Minibinder variants against a Campylobacter YhcH/YjgK/YiaL family protein

Target sequence: MAIITNKNKIKYFCKNKIILDYIDNLFGYKSTLYNEILNFEVETIRKKIVGDIVISEQFLYLQEKKSFLEGHKKFIDIQICVYGYEKILYCNKNKLNIFMAYNTENDCALYCASDKLKKTNMTKGDISIFFPSDAHMPLIKHKNCLRIFKVVLKIPICFLCDFNIKGDSNDKMLLMRLRKTRKKSR

Starting binder sequence: MSKIKIEIKKLIKADGKRIIMVTVYFKDNGEKESHSVLFPEDISIEKAIDIAKKRAKKLNKDARELAKE

Predicted starting complex, target first:
């Protein structure tokens, strides 16, 4: 089940040090990272890999509407609003009709929108966590904001044990399979 | 030899708009970092590459200067 939280509370949902240190730096007063993102031009994405975590720093235009939700199988998404306003629609993928079947090359399936979507309005410091069961539709305009700086962290599912998972049996079953293949992980 | 790798992908955004994404990799960091710029589909490929290379180099230079502080 998706987690809707913020930079101050993320530590109660995720205990991964690389993730927590990155978020602290992202919002740190006078941090080098915060100052670097001020130099981005719009429609620019910088991607970095740290300890198998993919960090995608994005300065993008928002869209008036979108038609499909996206879902992933190999990664957990942490979506962080740095500045601006964004609407994200989301839903458990089991409640949605598939539009495009899962493609292993881009780790993506597409789902039709419905009238059963949940909504989160994101602003500076807000954080959303989407697990493989959570389809999501990001980058939708909110409050007449035209552009957003956001960070998306793609975390390999082998790190699922670092998260406080709630509600979805498929995500829990995945975690149990991962623990069986790594008996000495703790 | 340190080289730049360029990748070009044609994409369709969720709203149906067709775009070109140009990605620049710096080979000297083991391709652990890349910079992408999004363009309308009708941009000249040569112009898109030139813009993407300049942005990637500028961001990389700016980050290095900030790290000295």
């Amino acid at each position: 089940m998706a987690i809707i939280t913020n930079k101050n509370k993320i530590k109660y949902f995720c205990k991964n040090k690389i993730i927590l240190d990155y978020i602290d730096n992202l919002f740190g007063y006078k941090s080098t990272l915060y100052n670097e993102i001020l130099n981005f031009e719009v429609e620019t994405i910088r991607k970095k890999i740290v300890g198998d975590i993919v960090i995608s720093e994005q300065f993008l235009y928002l869209q008036e509407k979108k038609s499909f939700l996206e879902g992933h199988k190999k990664f957990i998404d942490i979506q962080i609003c740095v500045y601006g306003y964004e609407k994200i629609l989301y839903c458990n993928k089991n409640k949605l009709n598939i539009f495009m079947a899962y493609n292993t090359e881009n780790d993506c399936a597409l789902y039709c929108a419905s009238d059963k979507l949940k909504k989160t309005n994101m602003t500076k410091g807000d954080i959303s966590i989407f697990f493989p069961s959570d389809a999501h539709m990001p980058l939708i305009k909110h409050k007449n904001c035209l552009r957003i700086f956001k960070v998306v962290l793609k975390i390999p599912i082998c790190f699922l044990c670092d998260f406080n998972i709630k509600g979805d049996s498929n995500d829990k079953m995945l975690l149990m399979r991962l623990r069986k293949t790594r008996k000495k992980s703790r | 030899m340190s080289k730049i790798k360029i990748e070009i992908k044609k994409l369709i955004k969720a709203d149906g708009k067709r775009i070109i994404m140009v990605t620049v990799y710096f080979k000297d960091n083991g391709e652990k970092e890349s910079h992408s710029v999004l363009f309308p589909e009708d941009i000249s490929i040569e112009k898109a590459i030139d813009i993407a290379k300049k942005r990637a180099k500028k961001l990389n230079k700016d980050a290095r200067e900030l790290a000295k502080e």

All structures and binding effects here are predictions rather than measurements, and may be mistaken.

The first variant makes Ser36→Phe and Val37→His in the binder's third strand. Ser36 pairs backbone to backbone with target Ile45, while Val37 only grazes Glu43 and Thr44. Predicted affinity following these mutations turns out much lower. No reliable binding arrangement emerges, perhaps because the larger side chains disturb strand pairing.

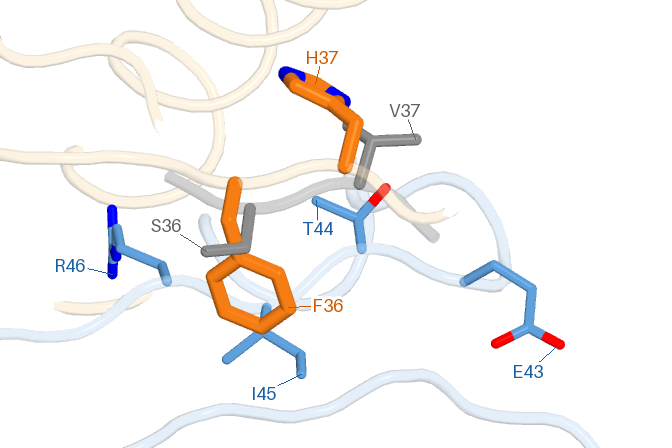
Ser36→Phe and Val37→His overlaid on the earlier pose near target Glu43 to Arg46, with old side chains gray, new ones orange and target residues blue. Only one of the repeated predictions is pictured each time, with dashes for its possible hydrogen bonds; the discussion ignores those that don't recur across predictions.

The next variant combines His35→Asp, Arg55→Gln, Leu59→His and Ala67→Asn. His35 rests on target Arg46, Leu59 rests on Asn39 and Phe40, and Ala67 brushes Thr32. Arg55, in the first helix, forms a salt bridge with target Glu41 and hydrogen-bonds to Thr44 and the Val42 backbone. Upon mutation, the complex is predicted to form far less readily. The binder shifts, with Gln55 against Phe40 and His59 hydrogen-bonded to Arg46. Losing the arginine's polar network is a plausible cause.

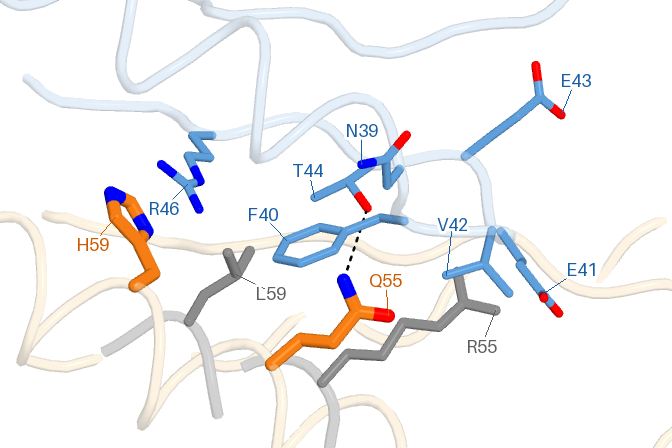
Arg55→Gln and Leu59→His beside target Asn39 to Thr44 and Arg46.

Lys32→Glu, Ser34→Pro, Ser36→Asn and Asp62→Asn follow. The first three positions pair with the backbone of target Ile49, Lys47 and Ile45, respectively, and Asp62 skims Asn39. With these mutations, the binder is expected to bind much less avidly. It finds no dependable pose. Proline lacks an amide hydrogen and may interrupt pairing at this mid-strand position.

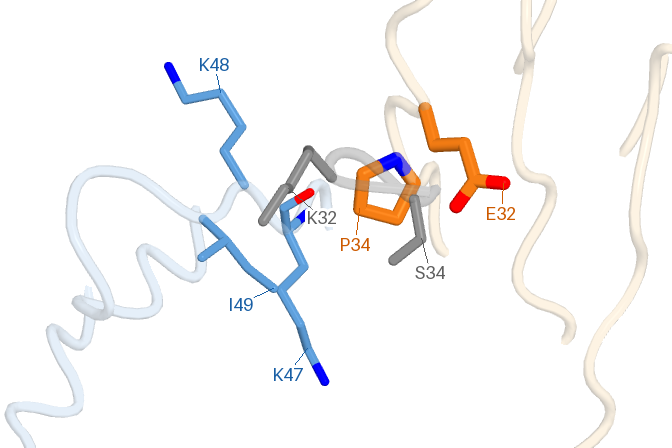
Lys32→Glu and Ser34→Pro overlaid on the earlier pose beside target Lys47, Lys48 and Ile49.

Met1→Asn changes a residue without steady target contact, while His35→Val changes one lying against target Arg46. The pair yields a binder predicted to grip more firmly, and it becomes the working design. Val35 still meets Arg46, although binder Asp15 and Glu33 lose their packing on target Gln63 and Arg46, respectively. The contacts do not explain the gain; valine's preference for strands may contribute.

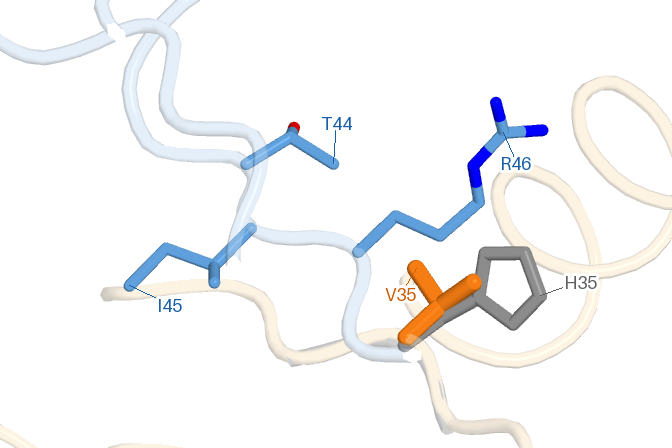
His35→Val beside target Thr44, Ile45 and Arg46.

Ser36→Gly and Leu59→Ser alter the residues that pair with target Ile45 and cover Asn39 and Phe40. Computed affinity turns out lower. Gly36 keeps its backbone bond and Ser59 hydrogen-bonds to Arg46, but binder Lys32 no longer pairs with Ile49. A more flexible strand and the loss of leucine's nonpolar packing could both be responsible.

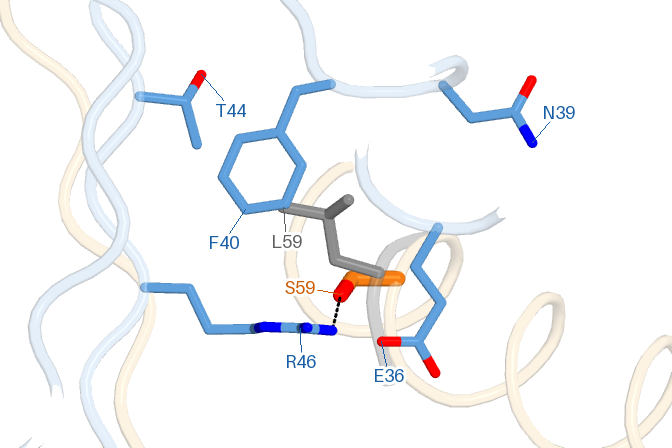
Leu59→Ser with target Glu36, Asn39, Phe40, Thr44 and Arg46.

Another variant carries Lys13→Phe, Glu33→Ala, Ser34→Lys and Lys58→Glu. Lys13 forms a salt bridge with target Glu43, Glu33 leans on Lys48, Ser34 pairs with Lys47, and Lys58 touches Asn39. Upon these changes, the modelled complex forms less readily. The binder docks differently, placing Phe13 on target Glu70 and Cys108 and Lys34 on Phe99. Removing positive charge near the target's glutamates may disfavor the original pose.

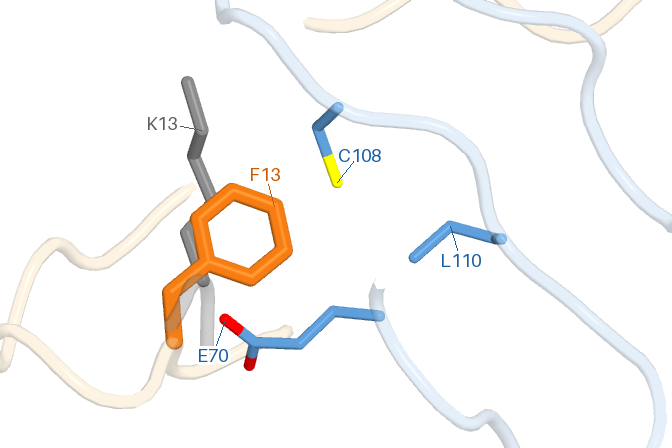
Lys13→Phe near target Glu70, Cys108 and Leu110, with the old binder superposed on the new pose.

Val35→Ala, Lys58→Ile, Leu59→Asp and Lys61→Val come next. Val35 contacts target Arg46, Lys58 contacts Asn39, Leu59 contacts Asn39 and Phe40, and Lys61 has no steady partner. With this set, the binder is predicted to bind far less avidly. Ala35 hardly reaches the target, Ile58 and Asp59 disengage, and pairing with Ile49 disappears, although binder Glu33 gains a salt bridge to Arg46. A charged aspartate probably suits the Phe40 surface poorly.

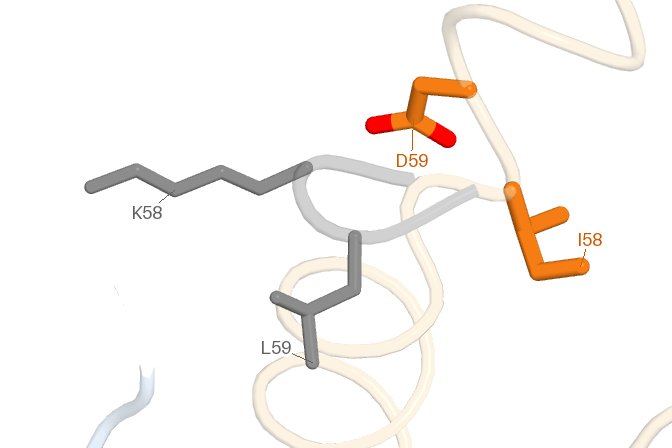
Leu59→Asp and Lys58→Ile, with the old binder superposed on the new pose and no target residue near enough to draw.

Ser34→Ile and Ser36→Gly change the partners of target Lys47 and Ile45, while Arg55→Val and Leu59→Ala change helix residues that engage Asn39 to Val42 and Thr44. Together they yield a binder with a much weaker predicted grip than the working design. No credible pose results, possibly because strand and helix contacts are compromised at once.

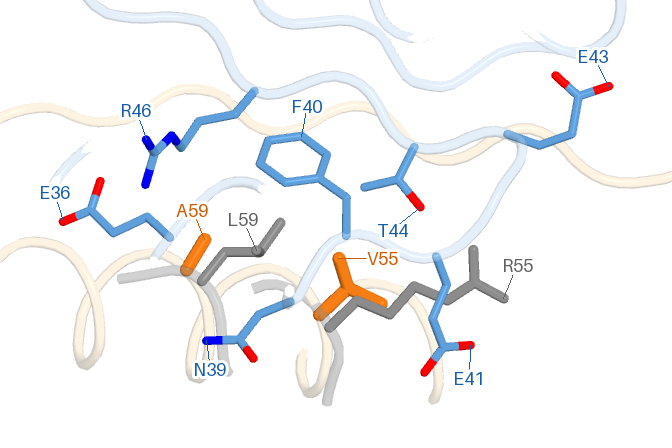
Arg55→Val and Leu59→Ala overlaid on the earlier pose near target Asn39, Phe40, Glu41 and Thr44.

The following variant makes Ala14→Asp, Lys32→Phe, Val35→Leu and Arg55→Met. The old residues meet target Lys66, Ile49, Arg46 and the Glu41 region, respectively. Predicted affinity turns out lower. Asp14 adds a hydrogen bond to the Ser67 backbone, Leu35 also reaches Thr44, and binder Lys58 bridges to Glu41. However, Phe32 loses its backbone pairing, and Met55 rests on Glu41 without arginine's polar bonds. These losses apparently outweigh the additions.

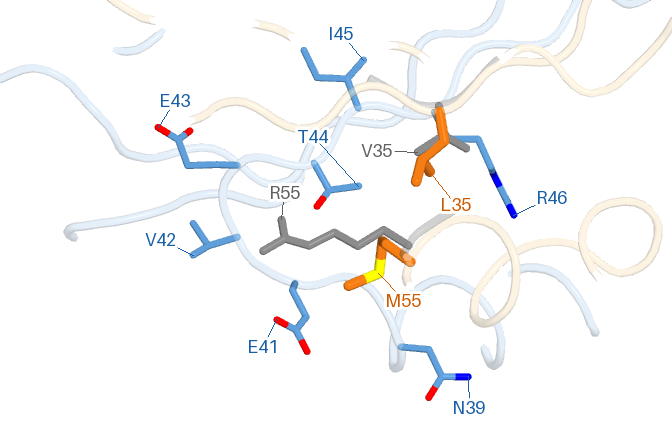
Arg55→Met and Val35→Leu beside target Asn39 and Glu41 to Arg46.

Glu33→Tyr, Val35→Tyr, Arg55→Phe and Leu59→Phe place aromatic rings at positions facing target Lys48, Arg46, Glu41 and Phe40, respectively. Upon substitution, the complex is expected to form much less readily. Tyr35 hydrogen-bonds to Arg46, Phe55 lies on Phe40 and Phe59 moves to Arg46, while pairing with Ile49 is lost. Aromatic packing seems a poor replacement for the charge and hydrogen bonds of Arg55.

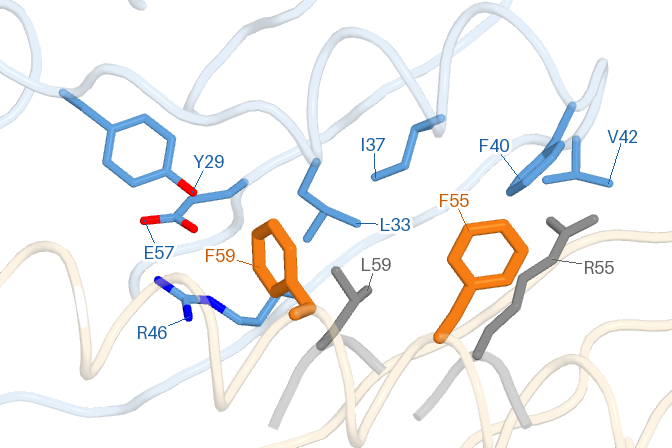
Leu59→Phe and Arg55→Phe among target residues including Phe40, Val42 and Arg46.

Ala14→Gly, Glu31→Ile, Lys32→Pro and Glu33→Ser are tested together. Ala14 touches target Lys66, Glu31 has no steady contact, Lys32 pairs with and leans on Ile49, and Glu33 rests on Lys48. With these mutations, the binder is predicted to bind more avidly, and this becomes the working design. Pro32 retains the backbone bond to Ile49, presumably through its carbonyl, while the other new residues only brush the target. Binder Asp15 gains a backbone hydrogen bond to Gln63, and Lys58 a salt bridge to Glu41. Proline may stiffen this end of the strand, but no mutation's contribution is isolated.

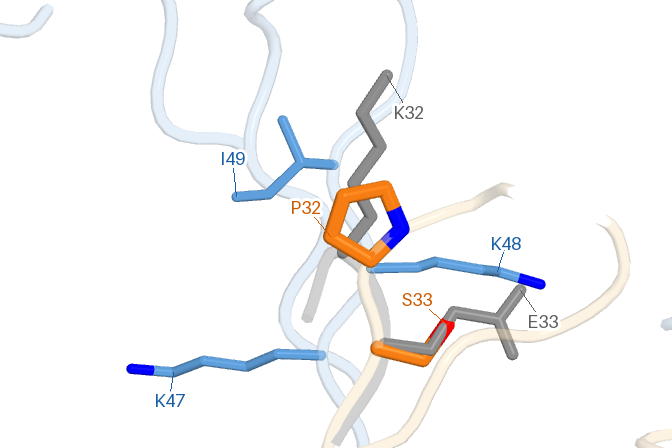
Lys32→Pro and Glu33→Ser beside target Lys47, Lys48 and Ile49.

Lys13→Arg changes the salt-bridge partner of target Glu43, and Glu41→Ala changes a binder loop residue with no steady contact. The resulting binder is predicted to grip about as firmly, so the working design stands. Arg13 keeps the bridge and also touches Gln63, suggesting that either positive side chain serves.

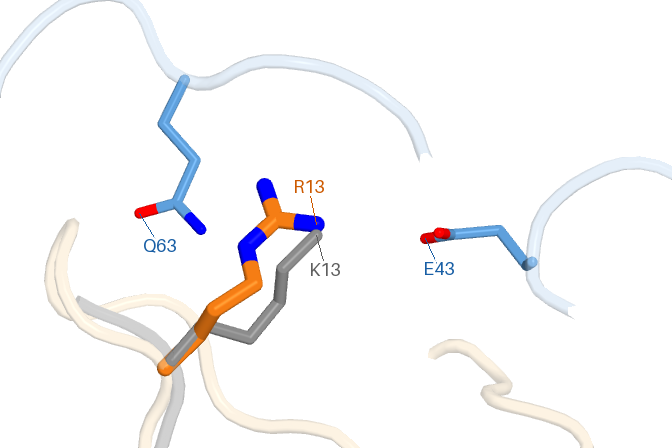
Lys13→Arg with target Glu43 and Gln63.

Lys13→Arg recurs with Ile45→Val, Asn60→Ser and Lys68→Glu. Besides Lys13, only Asn60 steadily engages the target, through a hydrogen bond to Arg46. Computed affinity turns out essentially unchanged, and the variant is not carried forward. Arg13 behaves as before, while Ser60 loses the hydrogen bond, which therefore appears dispensable here.

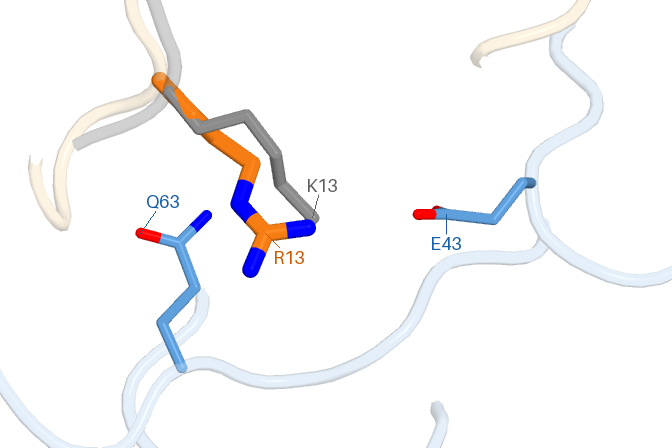
Lys13→Arg beside target Glu43 and Gln63.

Ser33→Val, Ser36→Leu, Arg55→Val and Asn60→Tyr follow. Ser33 grazes target Lys47 and Lys48, Ser36 pairs with Ile45, Arg55 binds Glu41, Val42 and Thr44, and Asn60 bonds to Arg46. Upon mutation, the modelled complex forms far less readily. All the new side chains pack against the target, and Leu36 keeps its backbone bond. Yet both Arg55 and Lys58 lose their bridges to Glu41, and Pro32 its pairing with Ile49, so the added packing probably cannot offset the missing polar bonds.

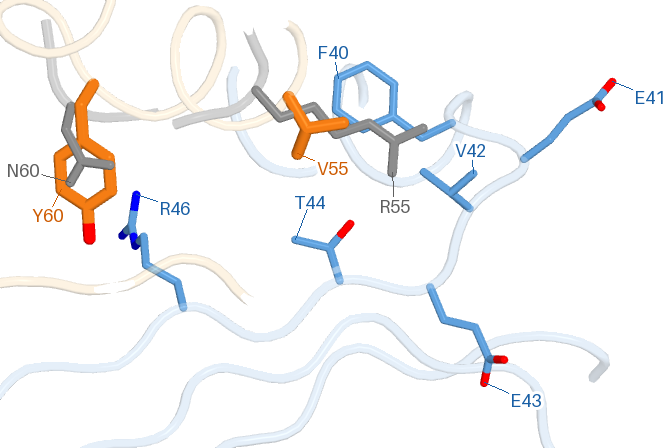
Arg55→Val and Asn60→Tyr beside target Phe40 to Thr44 and Arg46.

Ser34→Ala, Val35→Gln, Leu38→Met and Lys58→Gln alter residues that respectively pair with target Lys47, rest on Arg46, pair with Glu43 and bridge to Glu41. With these changes, the binder is expected to bind much less avidly. Ala34 and Met38 keep their backbone bonds, and Met38 also reaches Ile45. Gln35 turns from Arg46 to Thr44, Gln58 disengages, and binder Asp15 loses its bond to Gln63. These losses may account for the decline, though their shares are unknown.

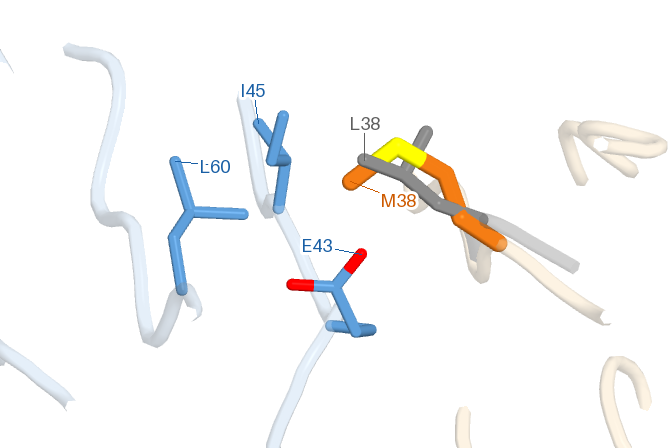
Leu38→Met with target Glu43, Ile45 and Leu60.

The best design overall carries Met1→Asn, Ala14→Gly, Glu31→Ile, Lys32→Pro, Glu33→Ser and His35→Val. Its interface is modelled with confidence, and its predicted binding exceeds that of the start.

Final binder sequence: NSKIKIEIKKLIKGDGKRIIMVTVYFKDNGIPSSVSVLFPEDISIEKAIDIAKKRAKKLNKDARELAKE

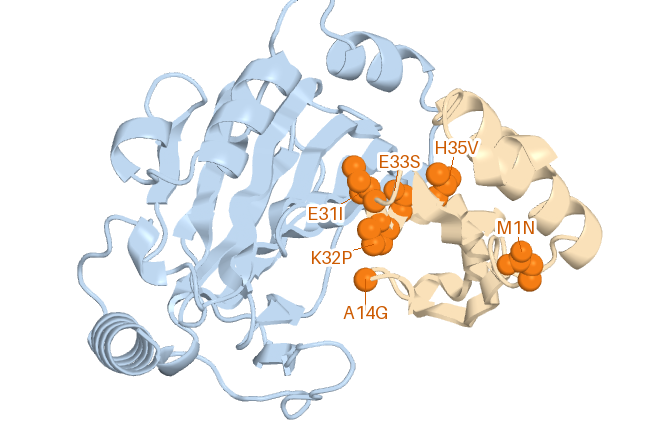
The final complex, with the target pale blue, the binder pale orange and side chains that differ from the start as orange spheres.

The predictions favor a binder strand whose positions 32, 34, 36 and 38 pair with the backbone of target Ile49, Lys47, Ile45 and Glu43. The preferred residues there are proline, serine, serine and leucine, with a compact valine at 35 against target Arg46. The target's acidic residues favor positive partners: lysine or arginine at binder position 13 for Glu43, and Arg55 and Lys58 for Glu41. Binder Leu59 supplies nonpolar packing on Asn39 and Phe40, and Asp15 reaches Gln63.

Every variant replacing binder Ser34, Ser36, Arg55 or Leu59 is predicted to bind less well, although always in company with other mutations. The predictions thus argue against mid-strand proline or glycine, bulky replacements for the paired serines, and trading salt bridges for extra hydrophobic contact.